# Mutating a minibinder against a HAD family hydrolase

The target was a HAD family hydrolase from uncultured Faecalibaculum sp.

Target sequence: MTGAIFDVDGTLLDSMGVWDTLASRYLMSQGIQPAPNLDSRVKTMSTDQAARYFQTVCGLQKSVEKIQTDIHDSLEQFYREEAELRPGMREFLDGLSAAGIRMCTATATDRTLVEAALKRCGVLHHFVGVFTCDEIGAGKDEPQIYEAALKHLQTEKSRTFVFEDALHALETAKKAGFRTVGVFEEHEPDQEAVQRSAEYYVRNQQDLARLLQTMESMEEES

Starting binder: VTFFDADSSDPRAVRARYRFERGRLRRRLRAAVRSGDDDLADELRSLLRILVIQQQFYMFRIRR

Computed backbone of the complex, before any changes:
Amino acid sequence: MTGAIFDVDGTLLDSMGVWDTLASRYLMSQGIQPAPNLDSRVKTMSTDQAARYFQTVCGLQKSVEKIQTDIHDSLEQFYREEAELRPGMREFLDGLSAAGIRMCTATATDRTLVEAALKRCGVLHHFVGVFTCDEIGAGKDEPQIYEAALKHLQTEKSRTFVFEDALHALETAKKAGFRTVGVFEEHEPDQEAVQRSAEYYVRNQQDLARLLQTMESMEEES
Amino acid sequence: VTFFDADSSDPRAVRARYRFERGRLRRRLRAAVRSGDDDLADELRSLLRILVIQQQFYMFRIRR
Repeated sequence: MTGAIFDVDGTLLDSMGVWDTLASRYLMSQGIQPAPNLDSRVKTMSTDQAARYFQTVCGLQKSVEKIQTDIHDSLEQFYREEAELRPGMREFLDGLSAAGIRMCTATATDRTLVEAALKRCGVLHHFVGVFTCDEIGAGKDEPQIYEAALKHLQTEKSRTFVFEDALHALETAKKAGFRTVGVFEEHEPDQEAVQRSAEYYVRNQQDLARLLQTMESMEEES
Repeated sequence: VTFFDADSSDPRAVRARYRFERGRLRRRLRAAVRSGDDDLADELRSLLRILVIQQQFYMFRIRR
């Protein structure tokens, strides 16, 4: 029995870029011209630090708590209304479902955000389970989220593919005995290491289409 | 109001604290809704949104 476990941000969704612009988009929505490099600075901050920076340096006249809920609501709006599937991913997921391949997600992102995006993209129904690091209690430097998804899929580990864009997550899945698919995502700094680590590497729609044929053949032969 | 283990570099401990606080607030929210305490329910919804975004910023910073 063949299975698939998908990371969401940077793998299913073309979404990692939201972090490049989240702070500047928020300040512009508040009528404040963002300083150069605002988004770079905020990437290294907690939300409390970012909120205090917006108050004291950028002149935003709101409480820290209100700024934090505003930022949450801005991120939620991105997932609910703007986030898109990577090119070719809809056809890939449709093909896996048609082949009877069971699928779950494994994500560090909040369940509410992920489900909103996948529902709006019309693909949530493909997944028999959504697993989050928060609910599992472990990050992707450990295999627990993938093991929980595997148990839910009831597939064989040696026939279960983990799709990830991040090197550390691919290495975790590989060490745990899963098949691995590295997905190109420009914010991962070492694409050569991803290619070396993963059994398969997909950059684009054509690569996804070829991988689909491979996975269809494996399921037919099981 | 903010849950964050600022003195720990152990992501497991930080995730456990977020999970605990989110669970506690969700239970309180369910109780407030059942009792019709709309002001408390709104406050708890705001706190839950704050915990979610705090956790997402944390997870983004440690993504590797």

All structures and binding outcomes here were predicted by computer, not measured.

## Design 1: R22K, R49M, F60M

After R22K, R49M and F60M, predicted affinity was far lower than for the starting binder. R22 had formed salt bridges with target D110 and D134, R49 had paired with target D73, and F60 had rested against target W19 and K43. No reliable pose emerged to show which change mattered.

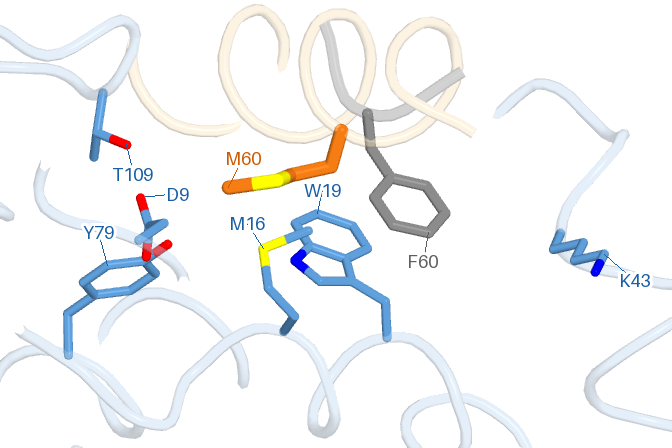
F60M near target M16, W19 and K43, with the old side chain gray, the new one orange and target residues blue. Each close-up shows one of several predicted models, with close polar atoms joined by dashes; the text follows the consensus of the predictions, so the two can differ.

## Design 2: R15E, F60L

The starting binder was altered by R15E and F60L, and its modelled grip loosened greatly. R15 had touched target A138 and G139. The variant could not be placed confidently, but glutamate may have suited this acidic neighbourhood poorly, and leucine removed the ring beside target W19.

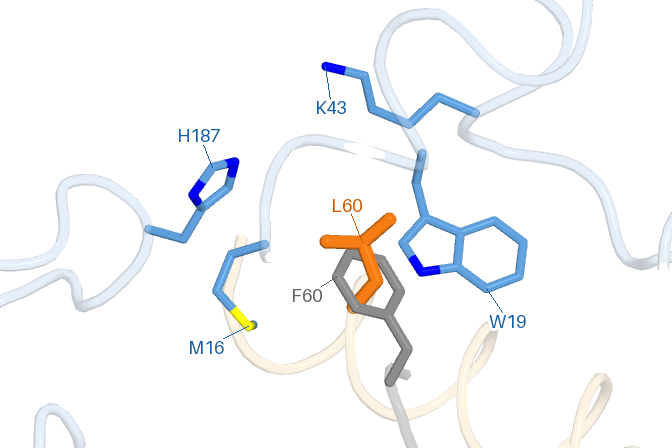
F60L beside target M16, W19 and K43.

## Design 3: I53V, Q55F, F60Y

The I53V, Q55F and F60Y mutations enhanced predicted affinity, making this design the current lead. All lay in the binder's second helix. The smaller V53 kept target T47, Q68, I71 and H72 but lost L75. F55 lay against target D134 without glutamine's hydrogen bond, and Y60 touched target M16 and W19 instead of W19 and K43. Elsewhere, binder Y18 gained a hydrogen bond to target D110. No mutation could be credited alone.

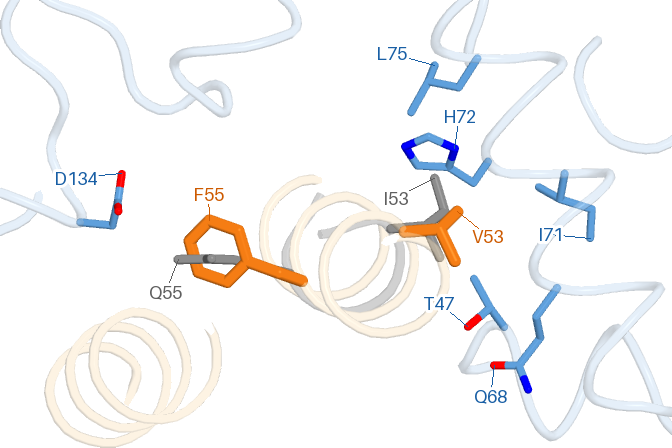
I53V and Q55F with target T47, I71, H72, L75 and D134.

## Design 4: T2Q, R49N, F55K

After T2Q, R49N and F55K, computed affinity was lower than the current lead's. Q2 met target D48, while K55 paired with target D134 and hydrogen-bonded to the A108 backbone. However, the shorter, neutral N49 lost the salt bridge to target D73, and binder Y18 and R22 lost their bonds to target D110. The losses apparently outweighed the gains.

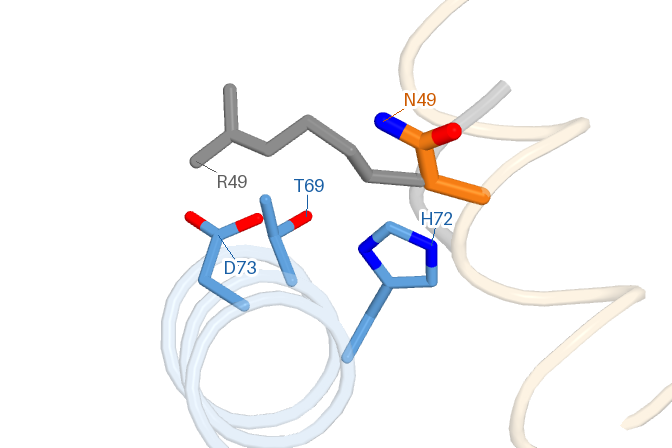
R49N beside target T69, H72 and D73.

## Design 5: R15Y, R49Y

Introducing R15Y and R49Y greatly loosened the current lead's predicted grip. R15 had lain against target C133, D134 and A138, and R49 against T69, H72 and D73. No dependable pose was found, though tyrosine could not have replaced the charge facing target D73.

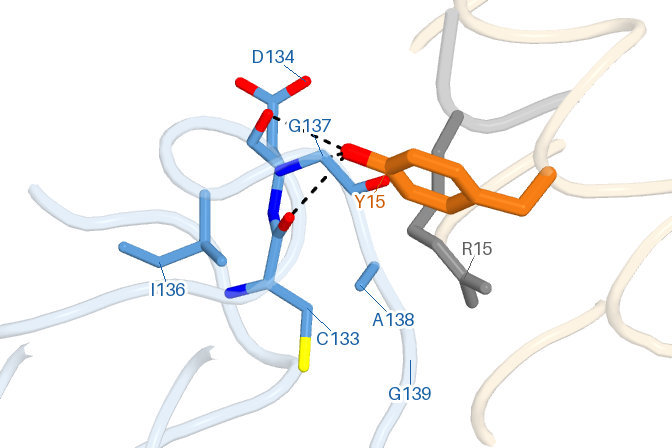
R15Y near target C133, D134 and A138.

## Design 6: V52S, Y60L, R63A

The V52S, Y60L and R63A mutations sharply reduced expected affinity. V52 had contacted target H72, Y60 had covered target M16 and W19, and R63 had only grazed the surface. Smaller side chains may have weakened this packing, but the new arrangement was uncertain.

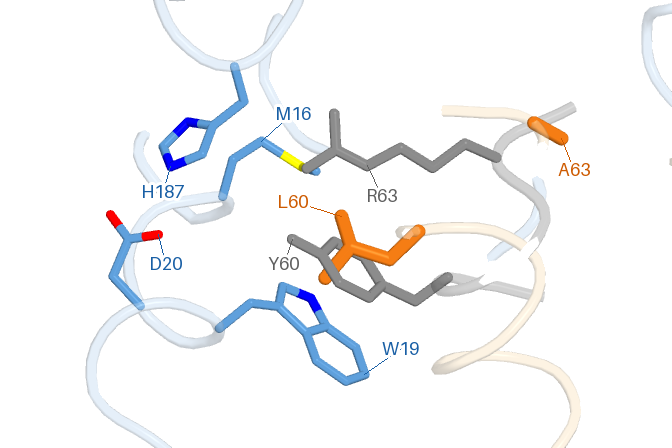
Y60L and R63A with target M16, W19, D20 and H187.

## Design 7: R12N, V53Q

After R12N and V53Q, predicted affinity was much lower, and the binder had no trustworthy placement. Asparagine removed the charge that had paired with target E142. Glutamine put a longer, polar group where valine had nestled against target I71 and H72. Either could have been costly.

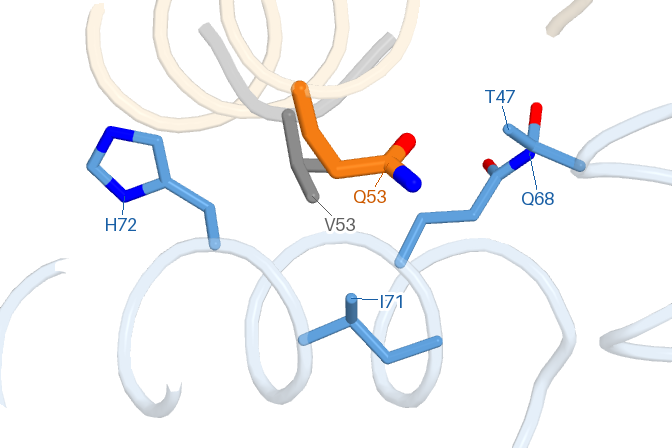
V53Q among target T47, Q68, I71 and H72.

## Design 8: S46Q, Q54M, Y60W

The current lead was altered by S46Q, Q54M and Y60W, which left its computed grip far looser. Binder S46 had only brushed target T69, but Q54 had hydrogen-bonded to target Q68, a role methionine fills poorly. Tryptophan may also have been too bulky beside target W19, although no reliable pose confirmed this.

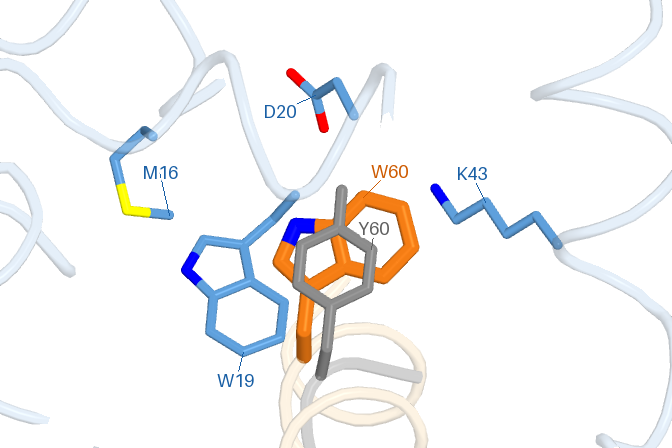
Y60W near target M16, W19, D20 and K43.

## Design 9: S46Y, R49K, Y60Q

Together, S46Y, R49K and Y60Q were roughly neutral for predicted affinity and were not kept. K49 preserved the salt bridge to target D73, suggesting that positive charge mattered more than arginine itself. Y46 reached target E65, T69 and the K66 backbone, while Q60 kept target W19 but lost M16. Gains and losses may have cancelled.

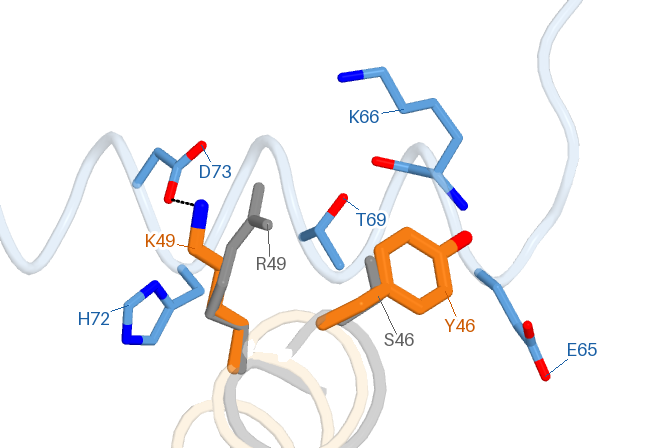
R49K and S46Y with target E65, K66, T69, H72 and D73.

## Design 10: D7N, D10N, R26E

After D7N, D10N and R26E, modelled affinity was higher, and this design became the current lead. Neither loop positions 7 and 10 nor position 26 in the first helix touched the target steadily, before or after. Binder A6 newly met target S46, perhaps through a loop adjustment, but the contacts did not clearly explain the gain.

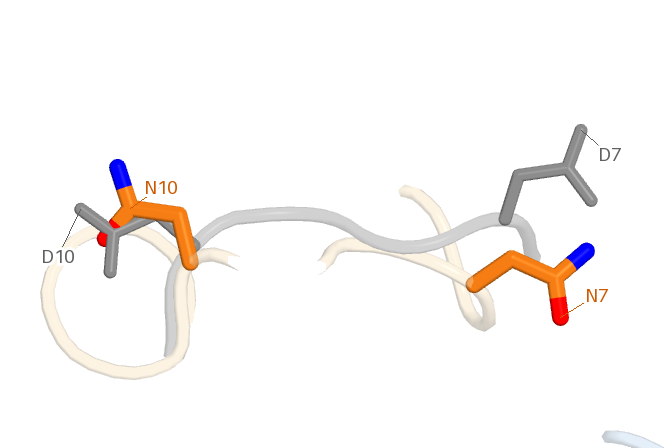
D7N and D10N, with no target residue close enough to draw.

## Design 11: R22P, I50L

Altering the new lead by R22P and I50L loosened its predicted grip severely. Proline removed the charge facing target D110 and may have disrupted the first helix. Leucine reshaped a side chain that had fitted against target E65, Q68 and T69. The resulting pose was too uncertain to interpret.

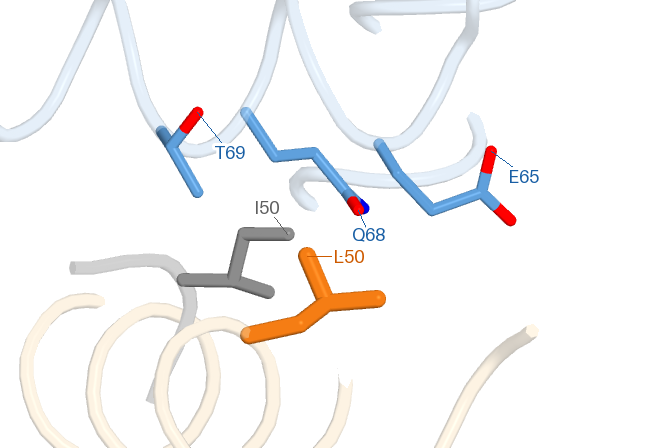
I50L beside target E65, Q68 and T69.

## Design 12: S46A, I50S

The S46A and I50S mutations greatly reduced computed affinity. Binder position 46 stayed peripheral, while S50 traded isoleucine's packing against target E65, Q68 and T69 for a hydrogen bond to Q68. Binder Q54 lost its own bond to that residue, and R61 lost its bond to the target T44 backbone. A small polar group seemed a poor substitute for isoleucine's fit.

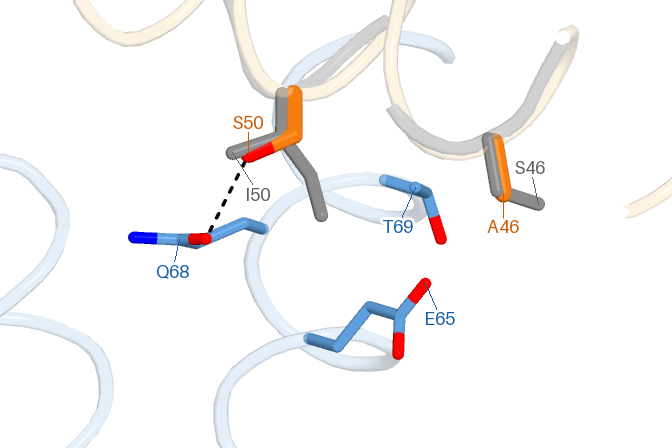
I50S and S46A near target E65, Q68 and T69.

## Design 13: Y18A, R49F, R64Y

After Y18A, R49F and R64Y, expected affinity was far lower. The mutations removed the hydroxyl that had bonded to target D110 and the charge that had paired with target D73, whereas R64 had lacked a steady partner. No credible pose emerged, but the result matched the other designs with an uncharged residue 49.

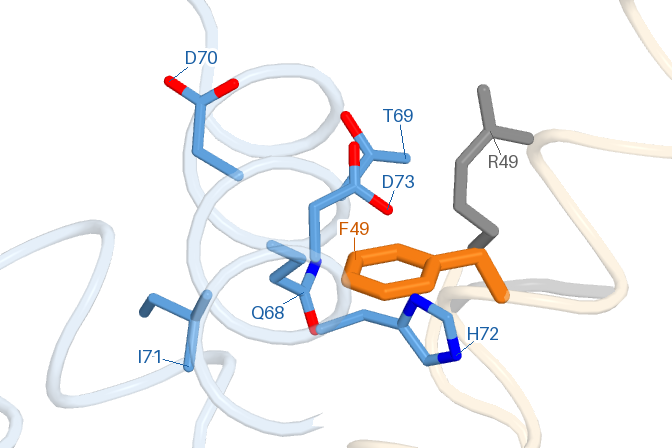
R49F, laid onto the earlier design's pose, with target T69, H72 and D73.

## Design 14: T2V, R15I

The binder was altered by T2V and R15I, which tightened its predicted grip and gave the next current lead. V2 settled against target D48, which threonine had only skimmed. I15 kept target C133, D134 and A138 and added G137, suggesting that this patch rewarded shape over charge. Binder M59 also gained target A108 and C133, although Y18 lost its hydrogen bond to target D110. Neither mutation was tested alone.

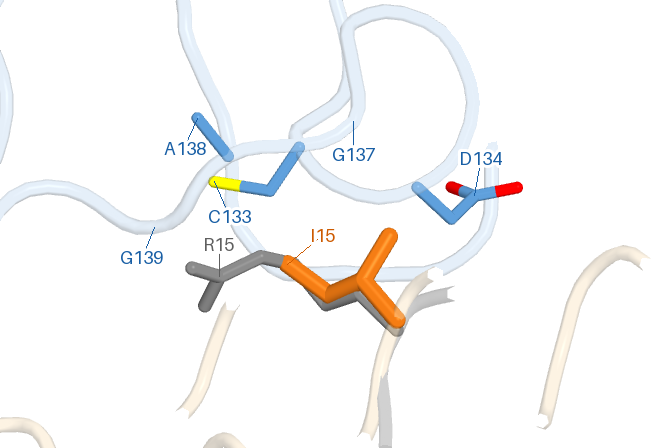
R15I against target C133, D134, G137 and A138.

## Design 15: P11I, Y60H, R64Q

The P11I, Y60H and R64Q mutations were about neutral for modelled affinity, so the current lead stayed. Binder positions 11 and 64 remained at the fringe. H60 kept target W19 but gave up tyrosine's contact with M16 and hydrogen bond to D20, suggesting that those were dispensable.

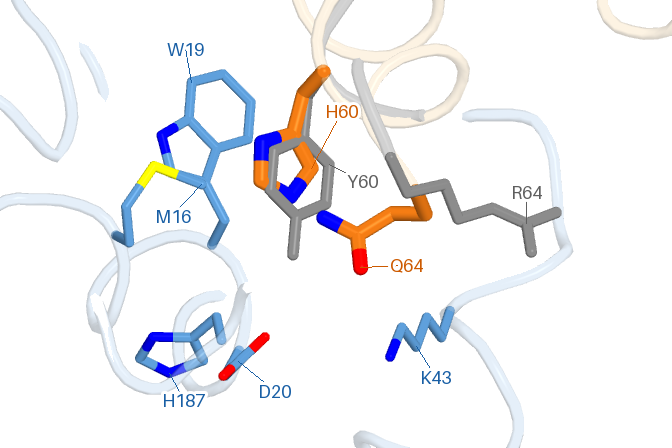
Y60H and R64Q with target M16, W19, D20 and H187.

## Design 16: Y18K, Q56I

After Y18K and Q56I, predicted affinity was about the same, and neither was adopted. K18 added a salt bridge to target D134. I56 retained target W19 but lost T109 and D110, and binder R22 lost its salt bridge to target D110. The new charge pair may have offset these losses.

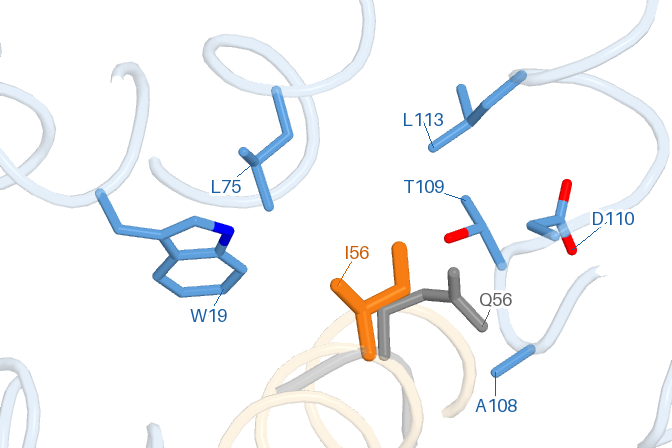
Q56I near target W19, T109 and D110.

## The final design

Design 14 was the best overall, with far better predicted binding than the starting binder. It carried T2V, D7N, D10N, R15I, R26E, I53V, Q55F and F60Y.

Final sequence: VVFFDANSSNPRAVIARYRFERGRLERRLRAAVRSGDDDLADELRSLLRILVVQFQFYMYRIRR

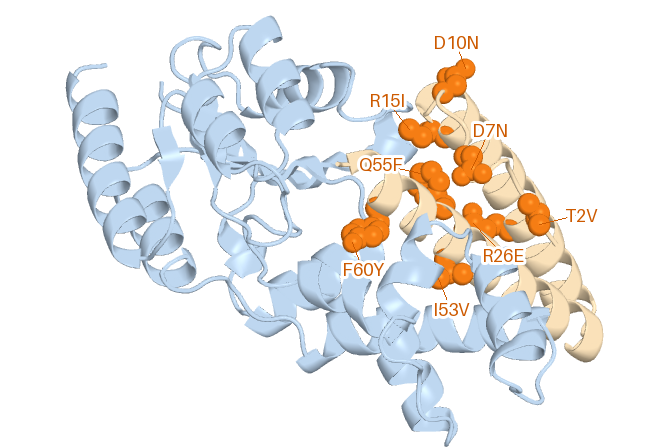
The final complex, with the target pale blue, the binder pale orange and side chains that differ from the start as orange spheres.

## What this target wants from a binder

Because mutations came in groups, these preferences are inferences. The predictions favored a second helix with closely fitting nonpolar side chains: I50 against target E65, Q68 and T69, V52 and V53 around target H72, F55 on target D134, and F57 against target W19 and L22. Binder Q54 supplied a hydrogen bond to target Q68. Beside target W19, position 60 accommodated tyrosine, phenylalanine, histidine or glutamine.

The predictions also favored positive charges facing the target's acids: arginine or lysine at binder position 49 for D73 and, less certainly, R12 for E142 and R22 for D110. At binder position 15, isoleucine suited the target's C133 to A138 stretch.

Changes to avoid, judging by the designs predicted to bind worse, included an uncharged residue at binder position 49, polar replacements at 50, 52 or 53, proline at 22, glutamate or tyrosine at 15, and leucine, methionine or tryptophan at 60.